# Antibody side chains against a DUF465 domain-containing protein

The DUF465 domain-containing protein from Rhodobacterales poses a mixed chemical problem. Its helices place aliphatic side chains among charged ones, beside a largely polar N-terminal loop, so a binder must cover nonpolar surface without stranding charges. The binder here is an antibody Fv. All structures and binding outcomes below come from prediction rather than experiment.

Target sequence: MLTLDATSGKSTKPVKSSENMTKNDVLRVKLEVLKREHRDLDDAIAALQEKPAPDPLTVRRLKKQKLSLKDRISVLEDQLTPDIIA

Starting Fv: VH: QVQLVESGGGVVRPGRSLRLSCAASGFTFSNFNMNWVRQAPGKGLEWVAYINVDGSQKYYRDSVKGRFTISRDDSKNTLYLQMNSLRTEDTAVYYCARDPLQKRDGIIERSDGGVWGLGTTVTVSS VL: DIVMTQSPLSLSVTPGEPASISCRSSQSVEEAHQLFYLDWYLQKPGHSPQLLIYLEFIRSSGVPDRFSGSGSGTEYTLKISRVEAEDVGVYYCMQTSRSPWTFGQGTKLEIK

Numbering is sequential along each chain. Each mutant is compared with the parent sequence, the best design up to that point.

## 1. Heavy-chain P100I and light-chain T96F

These swaps are expected to make little difference, and the parent sequence stays. Light-chain F96 loses threonine's hydrogen bond to the target L2 backbone but reaches target L4. Heavy-chain I100 gains a backbone hydrogen bond with target M1, which loses contact with heavy-chain W47 and light-chain F103. Gains and losses may cancel.

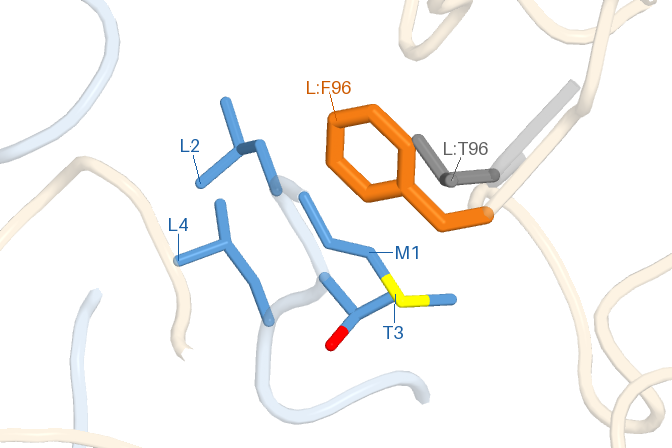
Light-chain T96F with target M1, L2, T3 and L4 (old side chain gray, new orange, target blue). Only one of the repeated predictions is pictured each time, with dashes for its possible hydrogen bonds; a bond that most other predictions lack is treated as absent in the text.

## 2. Heavy-chain N33L and Q57K

This mutant is predicted to be neutral and is set aside. Heavy-chain L33 loses asparagine's marginal contacts, while heavy-chain K57 leaves target D5 and only grazes S18 and E19. The pose shifts, pairing heavy-chain D99 with target K16 but sacrificing contacts at target M1 and T3.

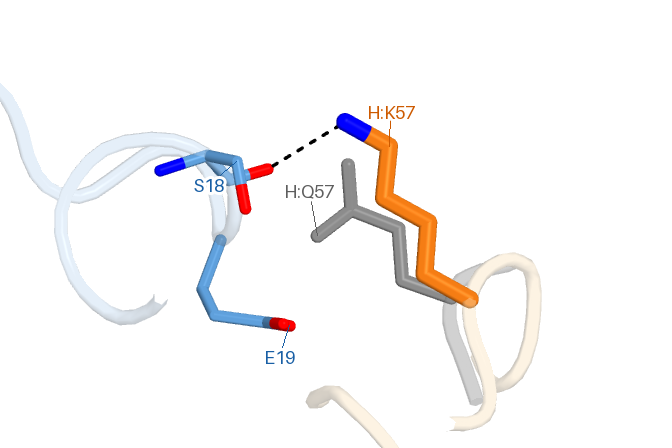
Heavy-chain Q57K with target S18 and E19, the old binder overlaid on the new pose.

## 3. Light-chain L35V and F57R

The pair is expected to hurt. In the parent sequence, light-chain L35 rests against target L27, and light-chain F57 covers target K30, V33 and L34. The mutant cannot be placed reliably, but valine may fall short of its partner, and arginine may repel target K30.

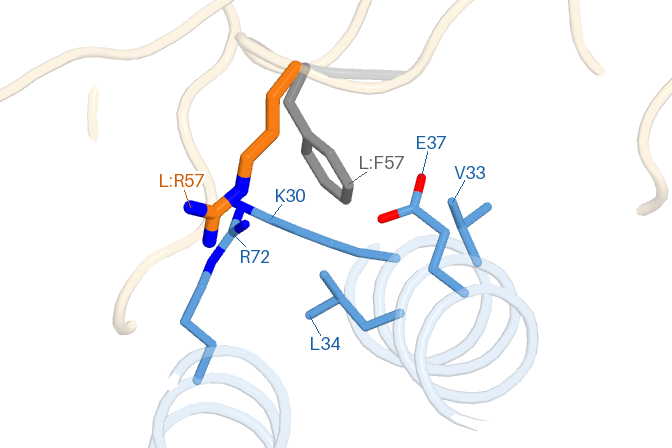
Light-chain F57R overlaid on the earlier pose, with target K30, V33, L34, E37 and R72.

## 4. Heavy-chain N52F and I108R

Together, these swaps are expected to hurt. Heavy-chain N52 originally hydrogen-bonds to target N20, and heavy-chain I108 lies against target M21 and D25. Phenylalanine cannot supply that bond, and arginine puts charge at an aliphatic contact, though no dependable pose confirms either explanation.

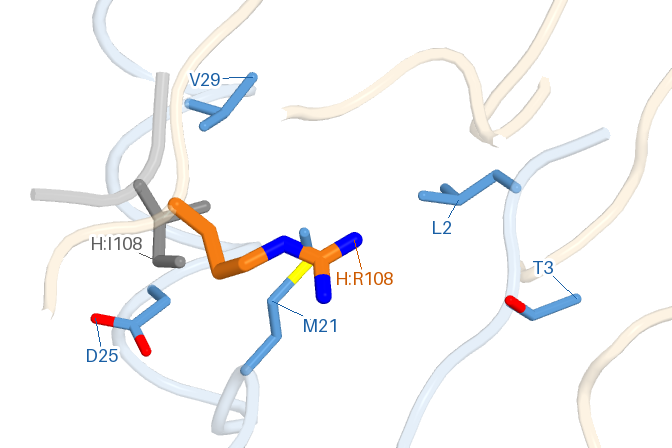
Heavy-chain I108R overlaid on the earlier pose, with target L2, T3, M21, D25 and V29.

## 5. Light-chain H33N and I58F

This combination is expected to hurt. Beforehand, light-chain H33 contacts target V75 and Q79, and light-chain I58 meets target V33. The new geometry is uncertain, but a rigid ring may fit poorly against that valine.

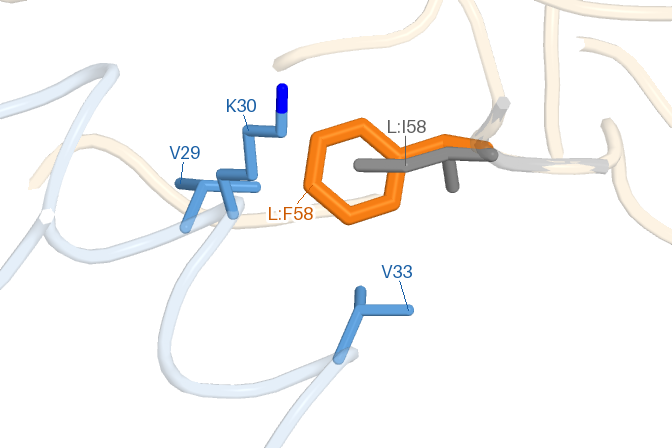
Light-chain I58F overlaid on the earlier pose, with target V29, K30 and V33.

## 6. Heavy-chain Q57N and I108L

No real change is expected, so neither swap is kept. The shorter heavy-chain N57 loses target D5. Heavy-chain L108 keeps target D25 and trades M21 for V26 and V29, suggesting that another aliphatic side chain can serve here.

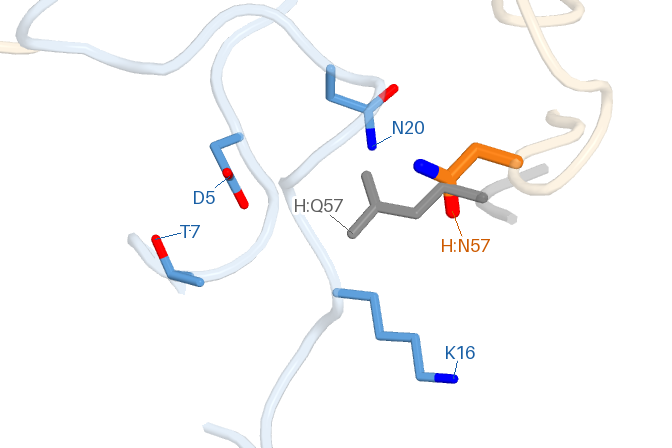
Heavy-chain Q57N with target D5, T7, K16 and N20.

## 7. Heavy-chain N52Q and light-chain I58Y

These swaps are expected to hurt, and the complex is not modelled with confidence. Glutamine's extra length may misalign the hydrogen bond to target N20, while tyrosine may crowd target V33 where isoleucine fits.

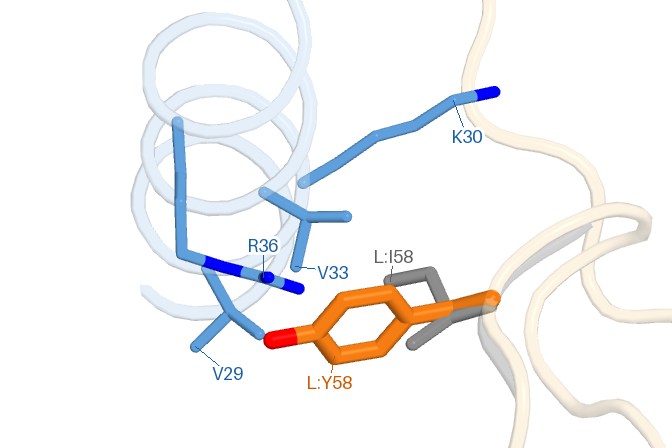
Light-chain I58Y overlaid on the earlier pose, with target V29, K30, V33 and R36.

## 8. Heavy-chain R110E and light-chain Q34G

Making both swaps is expected to hurt. Heavy-chain R110 forms a salt bridge with target E32, so glutamate could create repulsion there even while relieving it near target R36. Glycine removes the light-chain side chain that touches target V75. Without a reliable pose, both explanations remain tentative.

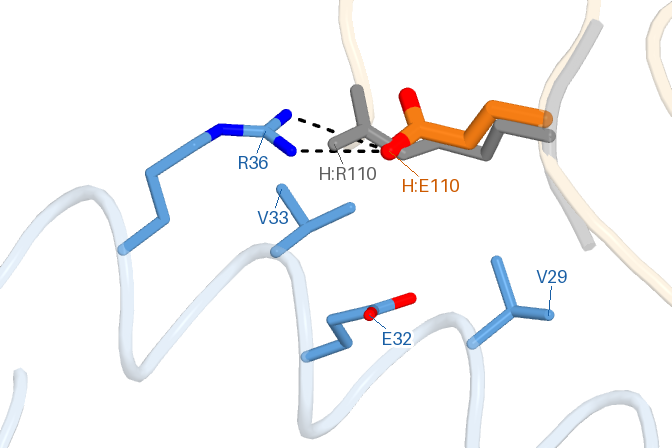
Heavy-chain R110E with target V29, E32, V33 and R36.

## 9. Heavy-chain I108Y and light-chain E56W

The two aromatic swaps are expected to hurt, and no trustworthy pose emerges. Light-chain E56 forms salt bridges with target K30 and R72, which tryptophan cannot replace. Tyrosine may also be too bulky beside target M21 and D25.

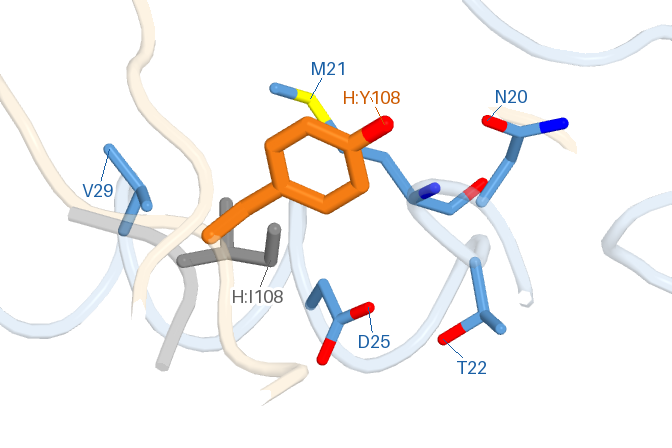
Heavy-chain I108Y overlaid on the earlier pose, with target N20, M21, T22, D25 and V29.

## 10. Light-chain F57M and R98E

This pair is expected to help and enters the parent sequence. Light-chain M57 keeps target K30 and L34 but releases V33. Light-chain E98 brushes target K13, whereas arginine had no steady partner, so the charge reversal may suit this lysine-bearing loop. The pose shifts, shedding contacts at target M1 and T3 while adding others at K13, K23 and R72. Neither swap can be credited alone.

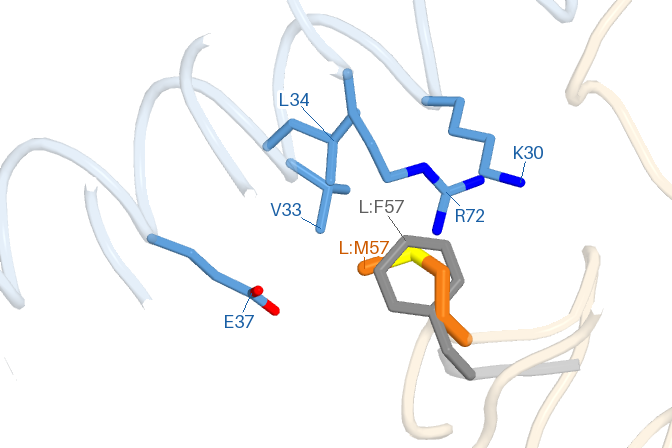
Light-chain F57M with target K30, V33, L34, E37 and R72.

## 11. Heavy-chain I108R and light-chain S99Y

Against the new parent sequence, these swaps are expected to hurt. As the pose shifts, light-chain 99 moves from target K13 and P14 to V15, K16 and S17. Heavy-chain R108 loses isoleucine's contacts with target M21 and D25. New backbone hydrogen bonds along the loop apparently do not repay the losses.

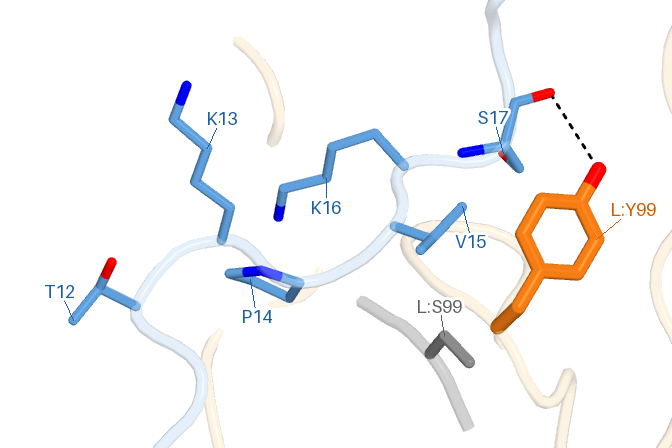
Light-chain S99Y with target T12, K13, P14, V15, K16 and S17.

## 12. Heavy-chain N33H and light-chain E56W

This combination is expected to hurt severely. Heavy-chain N33 only skims target E19 and M21, whereas light-chain E56 pairs with target K30 and R72. Losing those salt bridges seems the likelier cause, although the swap is not isolated and the mutant's placement is uncertain.

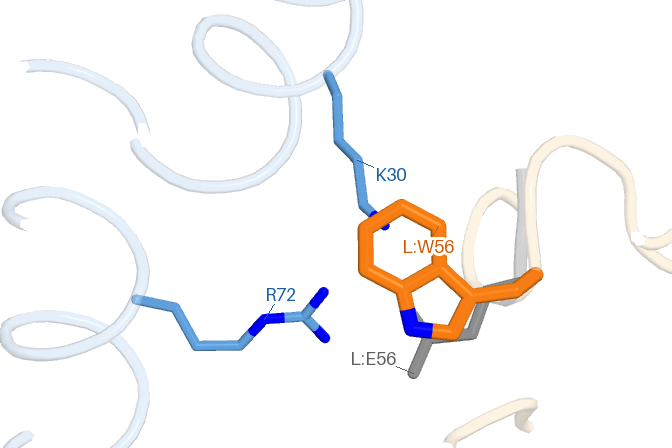
Light-chain E56W overlaid on the earlier pose, with target K30 and R72.

## 13. Heavy-chain N33D and light-chain R59L

These swaps are expected to hurt. Neither position holds the target firmly before or after, so direct contacts do not explain the result. The pose does shift, separating heavy-chain L101 and I108 from target M21.

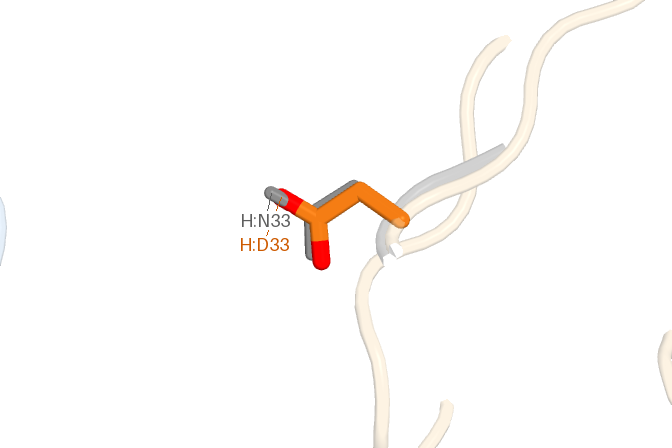
Heavy-chain N33D, the old binder overlaid on the new pose, with no target residue near enough to draw.

## 14. Heavy-chain R110P and light-chain Q34G

Combined, the swaps are expected to hurt. Heavy-chain P110 still covers target V29 and V33. In the shifted pose, however, light-chain G34 loses the contact with target V75 and the backbone hydrogen bonds to target K30 and R72. Glycine may loosen this antibody loop, consistent with mutant 8.

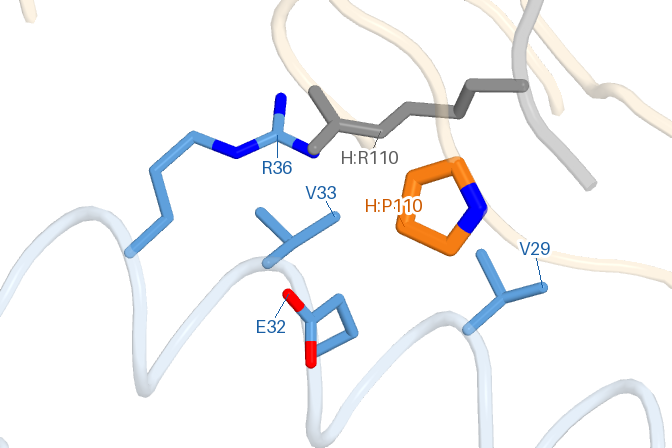
Heavy-chain R110P with target V29, E32, V33 and R36.

## 15. Heavy-chain Q57E and light-chain S97L

These swaps are expected to help, and both are carried forward. Where glutamine only grazed target E19, heavy-chain E57 hydrogen-bonds to that residue's backbone and to target S18. Light-chain L97 lightly touches target P14 and V15, where serine had no steady contact. Closer engagement of the loop, from either side, may explain the gain.

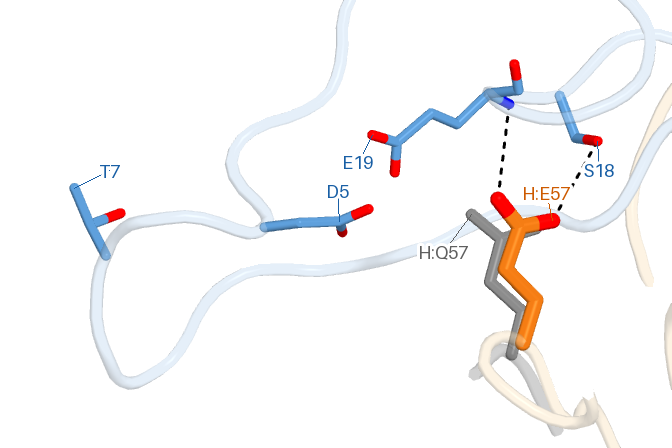
Heavy-chain Q57E with target D5, T7, S18 and E19.

## 16. Heavy-chain V53L and light-chain H33P

The pair is expected to help and is retained. Heavy-chain L53 meets target N20, as valine did. Light-chain P33 leaves target V75 to rest against Q79, keeping its backbone hydrogen bond there. Neighbouring light-chain Q34 gains target L76 and exchanges its backbone hydrogen bond to target R72 for a side-chain one. Proline may steady this arrangement, though heavy-chain E57 loses its bond to target S18.

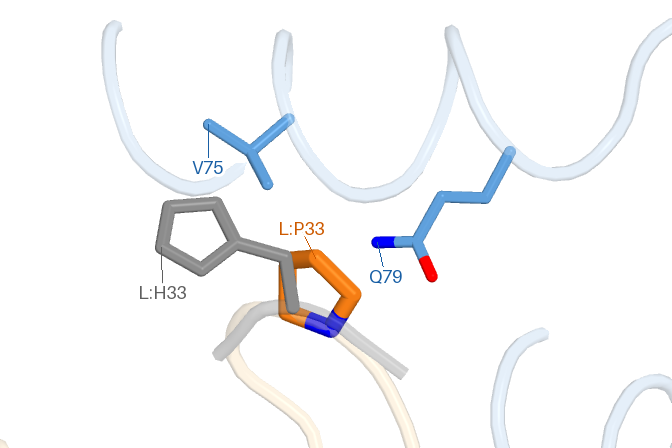
Light-chain H33P with target V75 and Q79.

## What the predictions favor

The best design is mutant 16, carrying heavy-chain V53L and Q57E and light-chain H33P, F57M, S97L and R98E. It is predicted to bind far better than the start, with moderate confidence in its interface.

Final Fv: VH: QVQLVESGGGVVRPGRSLRLSCAASGFTFSNFNMNWVRQAPGKGLEWVAYINLDGSEKYYRDSVKGRFTISRDDSKNTLYLQMNSLRTEDTAVYYCARDPLQKRDGIIERSDGGVWGLGTTVTVSS VL: DIVMTQSPLSLSVTPGEPASISCRSSQSVEEAPQLFYLDWYLQKPGHSPQLLIYLEMIRSSGVPDRFSGSGSGTEYTLKISRVEAEDVGVYYCMQTLESPWTFGQGTKLEIK

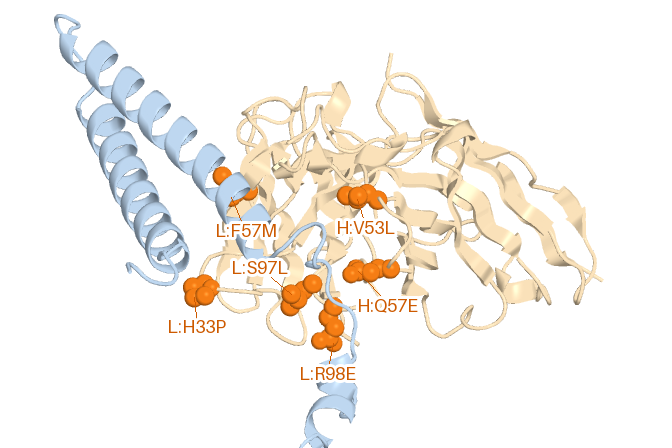
The final complex, with the target pale blue, the binder pale orange and side chains differing from the start as orange spheres.

On the helices, the predictions favor an acid at light-chain 56 for target K30 and R72, and glutamine at light-chain 34 for target R72, V75 and L76, with proline preceding it. Nonaromatic hydrophobic side chains at light-chain 35, 55, 57 and 58 cover target V26, L27, V33 and L34. Aliphatic heavy-chain 101 and 108 cover target M21, while heavy-chain R110 lies across target V29 and V33.

Along the loop, they favor acids and hydrogen bonds: light-chain E98 pairs with target K13, heavy-chain D99 with target K16, and heavy-chain D54 with target N20. The backbone at light-chain 97 and 99 bonds to the target's own.

Because the swaps come in pairs, individual preferences remain inferences. The predictions argue against tryptophan at light-chain 56, glycine at light-chain 34, aromatics at light-chain 58, larger residues at heavy-chain 52, and arginine or tyrosine at heavy-chain 108.